The target is a bacterial outer membrane protein chaperone.

Target sequence: MKNFLRQSWSAVLVGAMALSVHAQAQTEDFRVGFVSTDRIFRESNAAKAAQAKLEQEFSKREKELTDIGTALKTASDKFEREAPTLAESQRATRQKQLVDQDRDFQRKRREFQEDLNSRKNEELQQVLEKANRVIRQVAETEKYDAVLQEAVYINPKHDITDKVIKALNAAAPGAK

Starting minibinder: MKFQADDGSIIRLDFKNKKAWINDKPVLLFNLGEGVYLAPMSPEPNLLVEFLDDKTILVEIDGEEYKFYLIEED

All structures and changes in binding described here were predicted by a computational model, and none was measured.

## Mutant 1: S42M

Binder loop residue Ser42 only grazed the target's Lys120 and Leu124. With methionine there, the modelled interaction got stronger, and this mutant became the template for further substitutions.

Met42 lay against target Lys120, while binder Pro43 gained contact with target Leu124 and binder Phe30 with target Phe58. Binder Glu34 traded target Gly69 for a salt bridge to Arg109. The longer, nonpolar side chain probably helped seat the loop.

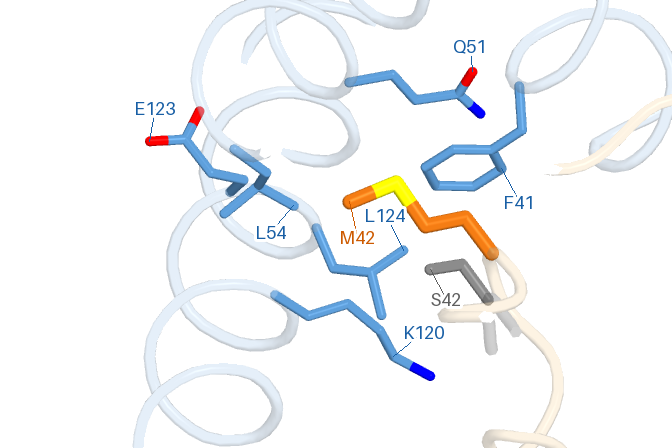
S42M, with the old side chain gray, the new one orange, and target residues including Lys120 and Leu124 blue. The close-ups each come from a single predicted structure, whose polar contacts are dashed; the text follows the consensus of the predictions, so the two can differ.

## Mutant 2: L28F+N31Y+E34Q+E44F

On binder strand 4, Leu28 touched target Gln51 and Glu55, and Asn31 met target Glu62 and Thr66. In the binder's loops, Glu34 engaged target Phe105 and Arg109, and Glu44 made a backbone hydrogen bond to target Lys120. The combination underperformed the template in silico.

Phe28 lost target Gln51, and binder Met42 lost target Lys120. These losses may have outweighed new contacts from Tyr31, Gln34 and Phe44 to target Thr66, Gly69 and Leu5, respectively, but no single substitution could be blamed.

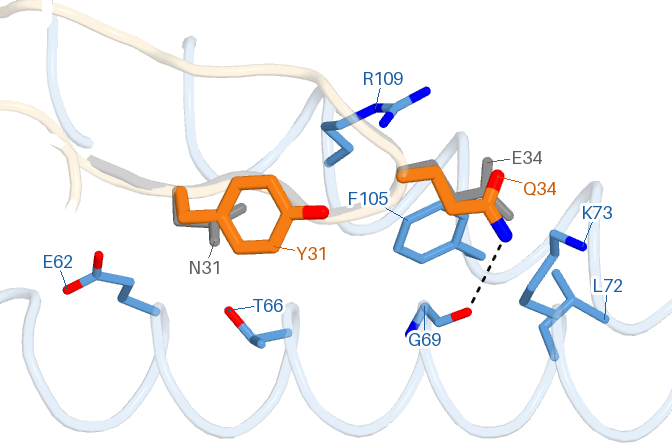
E34Q and N31Y, with target Glu62, Thr66, Gly69 and Phe105.

## Mutant 3: K25E+F30V

Binder loop residue Lys25 rested against target Arg42, while Phe30, on strand 4, sat among target Glu55, Phe58, Glu62, Phe112 and Leu116. The modelled interface deteriorated sharply.

Glu25 formed a salt bridge with Arg42, but Val30 reached only Glu62 and Phe112, and binder Leu28 and Leu38 also lost contacts. Valine probably left much of the ring's space empty, although the two substitutions were not separated.

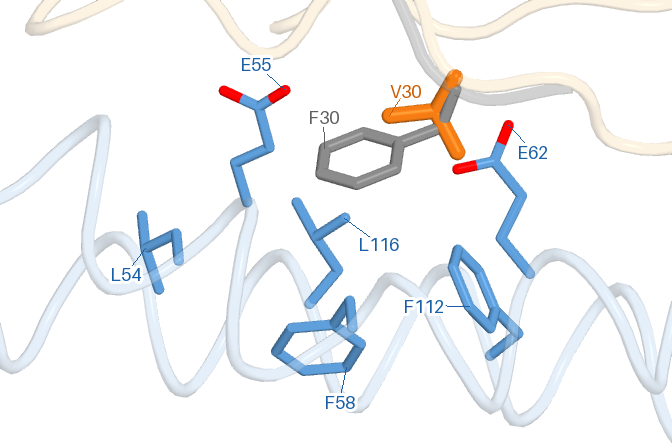
F30V among target Glu55, Phe58, Glu62, Phe112 and Leu116.

## Mutant 4: S9N

Ser9, on binder strand 2, had no consistent partner on the target. The modelled interaction was essentially unchanged, and the template stayed. Asn9 found no partner either, suggesting that this position lay outside the interface.

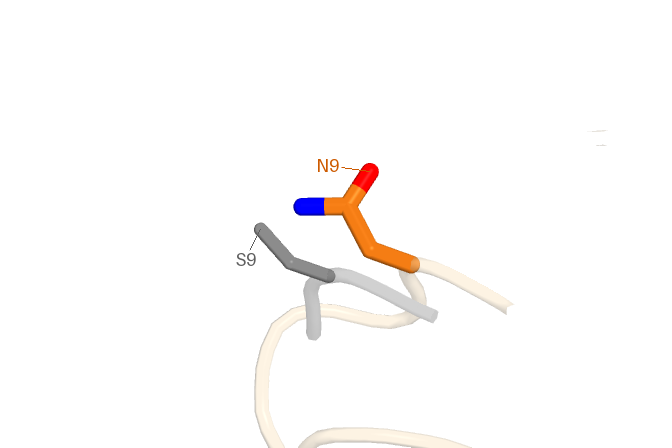
S9N, with no target residue near enough to draw.

## Mutant 5: K25I

This substitution removed the positive charge of binder Lys25, which lay beside target Arg42. The mutant matched the template in silico and was not adopted. Ile25 kept the same contact, so charge repulsion there had apparently cost little.

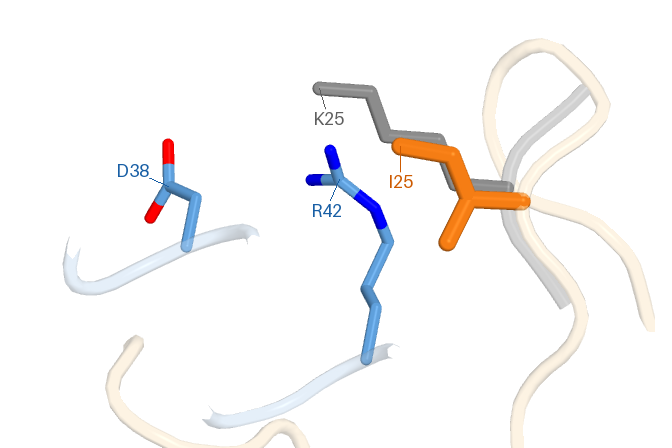
K25I beside target Asp38 and Arg42.

## Mutant 6: L32F

Leu32, on binder strand 4, nestled among target Leu65, Arg109, Phe112 and Gln113, with a backbone hydrogen bond to Arg109. Phenylalanine made the modelled interaction weaker.

Phe32 retained every partner and the hydrogen bond, so the contacts did not explain the result. A rigid, bulkier ring may have fitted this site less comfortably than leucine.

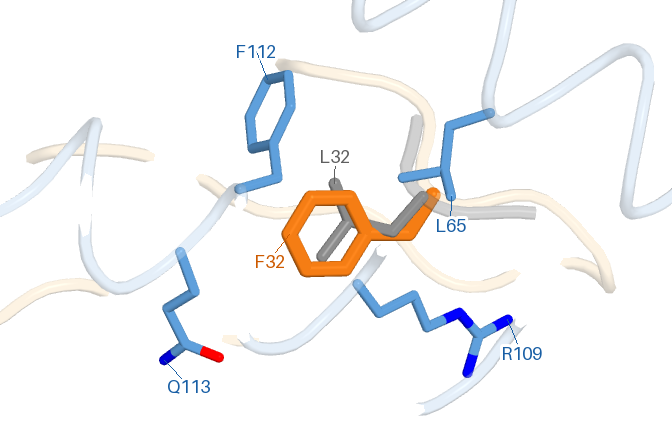
L32F among target Leu65, Arg109, Phe112 and Gln113.

## Mutant 7: I22V+K25I+E34Q+I61V

Binder Ile22 and Ile61, on strands 3 and 7, made no lasting target contact, and binder Lys25 touched target Arg42. Binder Glu34 met target Phe105 and formed a salt bridge with Arg109, but also sat near the target's negatively charged Asp102. This mutant outperformed the template in silico and replaced it.

Gln34 gave up the salt bridge, kept Phe105, and settled against target Gly69, hydrogen bonding to its backbone. Ile25 still touched Arg42, and neither valine engaged the target. A neutral amide that avoided repulsion from Asp102 was a plausible contributor, since K25I alone had changed little. However, E34Q had also appeared in the weaker mutant 2, and the valines could have acted through the binder's fold.

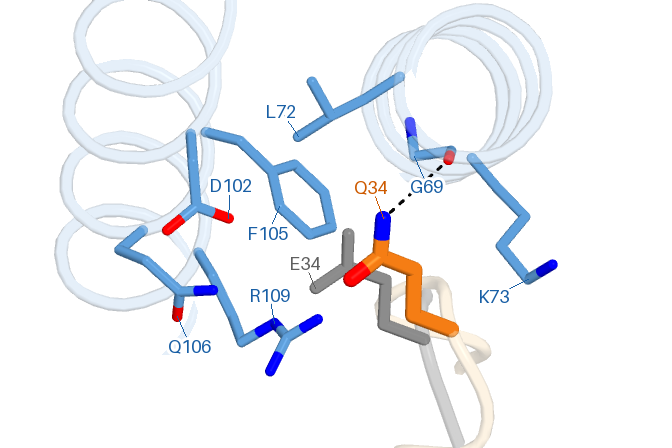
E34Q with target Gly69, Asp102, Phe105 and Arg109.

## Mutant 8: P43N

Binder loop residue Pro43 leaned on target Phe41 and Leu124. With asparagine, the modelled interface neither improved nor deteriorated appreciably, and the template was retained.

Asn43 kept Phe41 and exchanged Leu124 for a hydrogen bond to target Asp38. The polar gain may have roughly balanced the nonpolar loss.

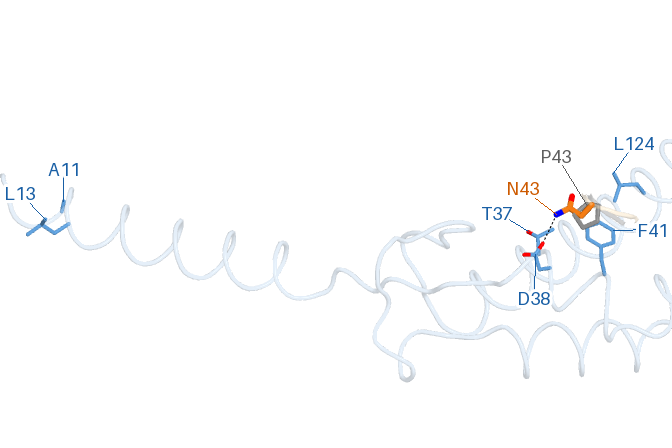
P43N near target Asp38, Phe41 and Leu124.

## Mutant 9: D7E+S9N

Neither binder Asp7, in a loop, nor Ser9, on strand 2, regularly touched the target. The pair performed about as well as the template in silico and was not kept. Both new side chains also stayed unengaged, the likely reason they mattered little.

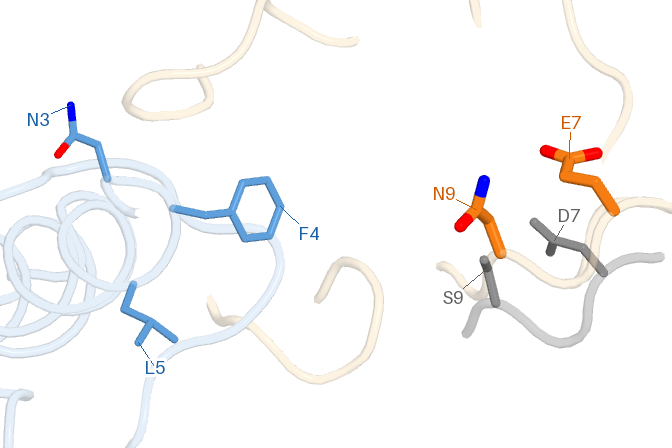
D7E and S9N, with target Asn3, Phe4 and Leu5.

## Mutant 10: F30T

Binder Phe30, whose ring spanned target Glu55, Phe58, Glu62, Phe112 and Leu116, was this time replaced on its own. The modelled interaction got much weaker.

Like valine before it, Thr30 held only Glu62 and Phe112, and binder Leu28 again lost target Gln51. Because a nonpolar and a polar replacement shed the same contacts, the likely problem was size: neither short, branched side chain could fill this largely hydrophobic site.

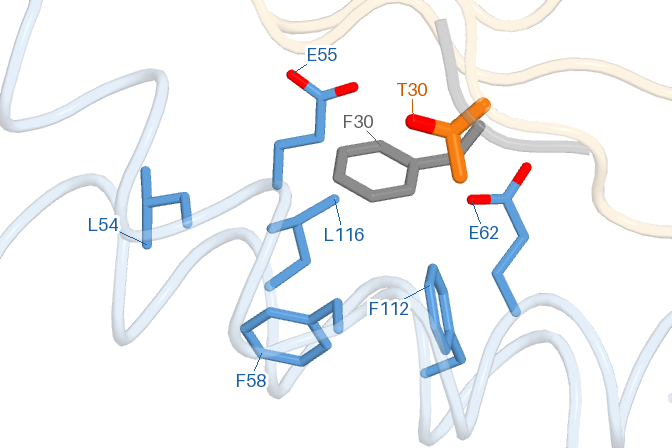
F30T among target Glu55, Phe58, Glu62, Phe112 and Leu116.

## Mutant 11: E44L

Binder loop residue Glu44 formed a salt bridge with target Arg42, lay near target Asp38, and bonded through its backbone to target Lys120. Leucine left the modelled interaction about level, so the template stood.

The backbone hydrogen bond survived. Removing the charge eliminated both an attraction and a repulsion, which may have cancelled out.

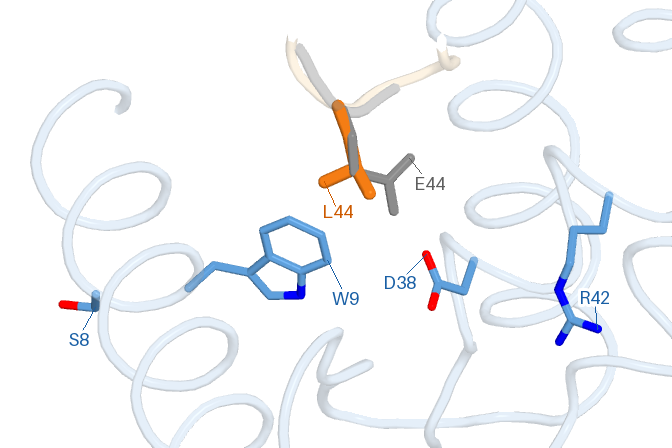
E44L near target Asp38 and Arg42.

## Mutant 12: P40S+P43N

Pro40, on binder strand 5, contacted target Leu116, and binder Pro43 contacted target Phe41 and Leu124. The modelled interface improved, and both substitutions entered the template.

Ser40 only skimmed target Leu116 and Lys120, while Asn43 again hydrogen bonded to target Asp38. Between them, binder Met42 gained target Ala50 and Gln51, although binder Asn46 lost its bond to target Asn117. Since P43N alone had been neutral, the gain pointed to P40S or to the pairing. Removing the prolines perhaps freed the backbone to place Met42 more favorably.

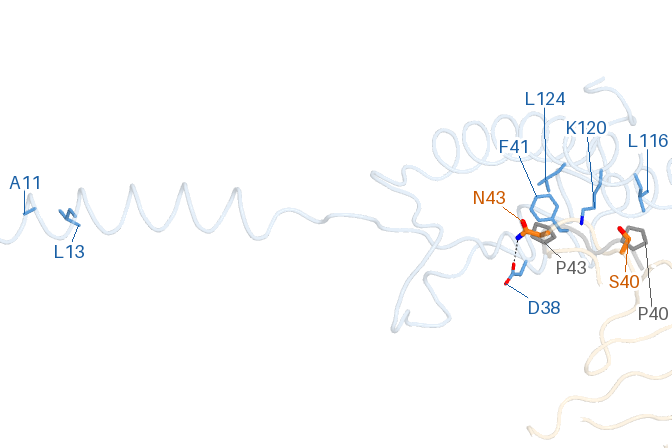
P43N and P40S, with target Asp38, Phe41, Leu116 and Lys120.

## Mutant 13: M42F

Binder Met42 now touched target Ala50, Gln51, Glu123 and Leu124. Phenylalanine performed on a par with it in silico, and methionine stayed.

The ring kept those partners and added target Phe41, Ala47, Leu54 and Lys120. The site appeared to accept either large hydrophobic residue, with no predicted reward for the wider contact.

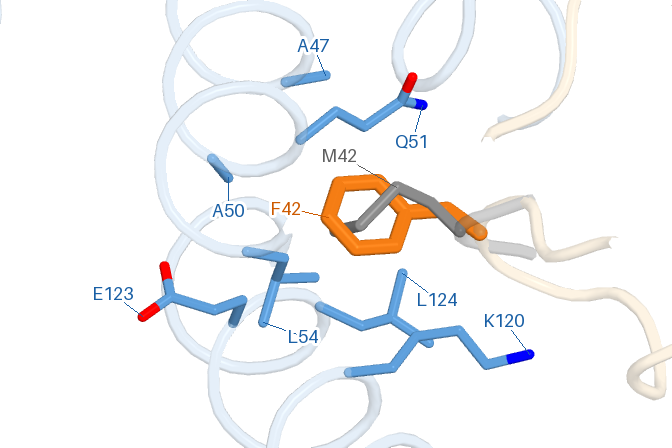
M42F among target Ala47, Ala50, Gln51, Leu54, Glu123 and Leu124.

## Mutant 14: K18R+S40K

Lys18, on binder strand 3, formed a salt bridge with target Glu62, and binder Ser40 sat just within reach of target Leu116 and Lys120. This mutant underperformed the template by a wide margin in silico.

Arg18 preserved the bridge. Lys40 hydrogen bonded to target Asn117 but brought its positive charge against Lys120, which lost its bond to the backbone of binder Met41. Repulsion and crowding at position 40 seemed the likelier cause, though K18R was not tested alone.

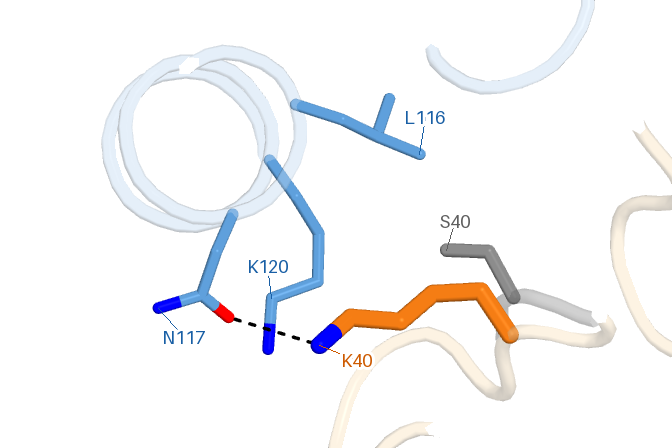
S40K beside target Leu116, Asn117 and Lys120.

## Mutant 15: E44T+L48F

Binder Glu44 lay near target Asp38 and made a backbone bond to target Lys120, while Leu48, on binder strand 6, brushed target Gln113. Together, the substitutions weakened the modelled interaction.

Thr44 kept the backbone bond, and Phe48 made fuller contact with Gln113. Despite some gains elsewhere, binder Leu32 lost target Leu65 and Gln113, and binder Leu38 lost target Phe112. Since position 44 had tolerated leucine, the new ring was the likelier culprit, perhaps by unsettling the central packing.

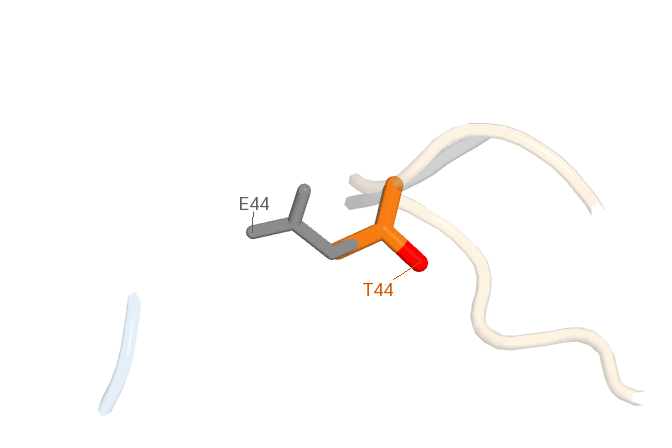
E44T, with no target residue close enough to show.

## Mutant 16: K18E+N31T+Q34R+P45N

Binder Lys18 paired with target Glu62, and binder Asn31 met target Glu62 and Thr66. In the binder's loops, Gln34 engaged target Gly69 and Phe105, and Pro45 lightly touched target Lys120. The modelled interface deteriorated greatly.

Glu18 lost the salt bridge, Thr31 made backbone bonds to Glu62 and Thr66, and Asn45 had no regular partner. Arg34 left Gly69 and paired with target Asp102. Meanwhile, binder Leu32 and Gly33 both lost their backbone bonds to target Arg109. Losing these and the Glu62 bridge probably outweighed the gains, but the individual effects were unresolved.

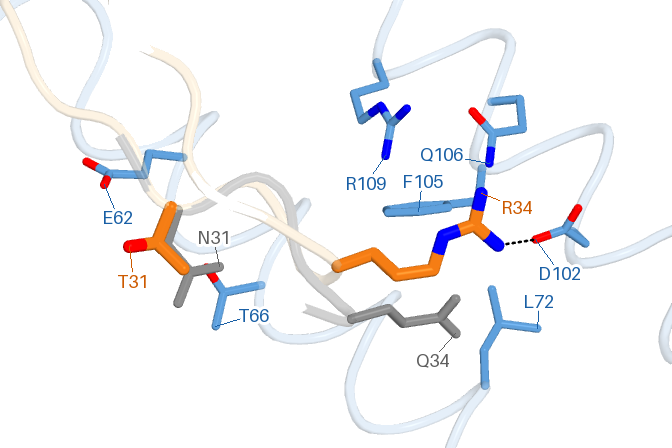
Q34R and N31T, with target Glu62, Thr66, Asp102 and Arg109.

## Mutant 17: L28H+G33T+M42S+N46S

On binder strand 4, Leu28 touched target Gln51 and Glu55, and the Gly33 backbone bonded to target Arg109. Binder Met42 lay among target Ala50, Gln51, Glu123 and Leu124, and binder loop residue Asn46 hydrogen bonded to target Lys120. The mutant fell far below the template in silico.

The model could not place it reliably on the target, leaving no new contacts to interpret. Altering several attachment points at once may have removed too much support.

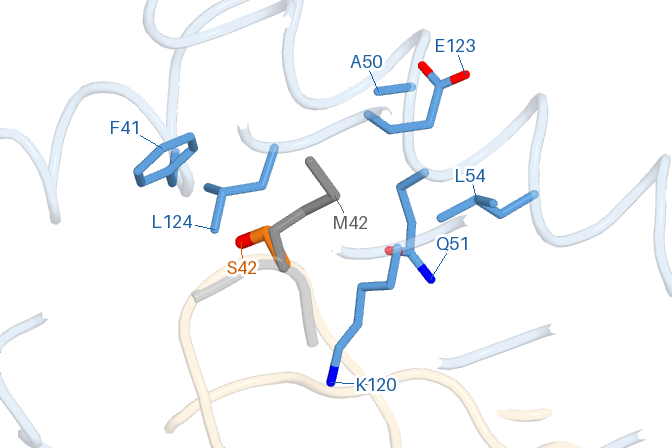
M42S with target Ala50, Gln51, Glu123 and Leu124.

## What the predictions favored

The best design was mutant 12, which carried I22V+K25I+E34Q+P40S+S42M+P43N+I61V. It far outperformed the starting design in silico, and its interface was predicted with confidence.

Final sequence: MKFQADDGSIIRLDFKNKKAWVNDIPVLLFNLGQGVYLASMMNEPNLLVEFLDDKTILVEVDGEEYKFYLIEED

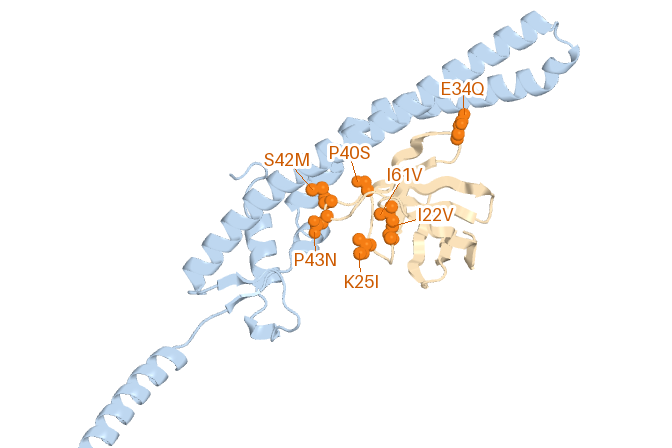
The final complex, with the target pale blue, the binder pale orange, and side chains that differ from the start as orange spheres.

The predictions favored an interface built around binder strand 4. Position 30 did best with a large aromatic ring reaching target Phe58, Phe112 and Leu116, while position 32 preferred leucine to phenylalanine. Binder Leu28 and Leu38 extended this packing. Polar support came from the backbone of binder residues 31 to 33, bonded to target Glu62 and Arg109, and from a positive side chain at binder position 18 facing Glu62.

Around that center, the favored binder combinations had a neutral amide at 34, a small residue at 40, a large hydrophobic one at 42, and asparagine at 43 alongside Ser40. Target Lys120 was held by binder Asn46 and the backbones of Met41 and Glu44. Binder positions 7 and 9 tolerated the changes tried, as did 25 and 44 when substituted singly.

The predictions argued most directly against shrinking binder Phe30 or placing a bulky ring at 32. With less certainty, because the substitutions came in groups, they also disfavored a positive charge at 40, a negative one at 18, added bulk at 48, and new salt bridges gained at the expense of central packing or backbone hydrogen bonds.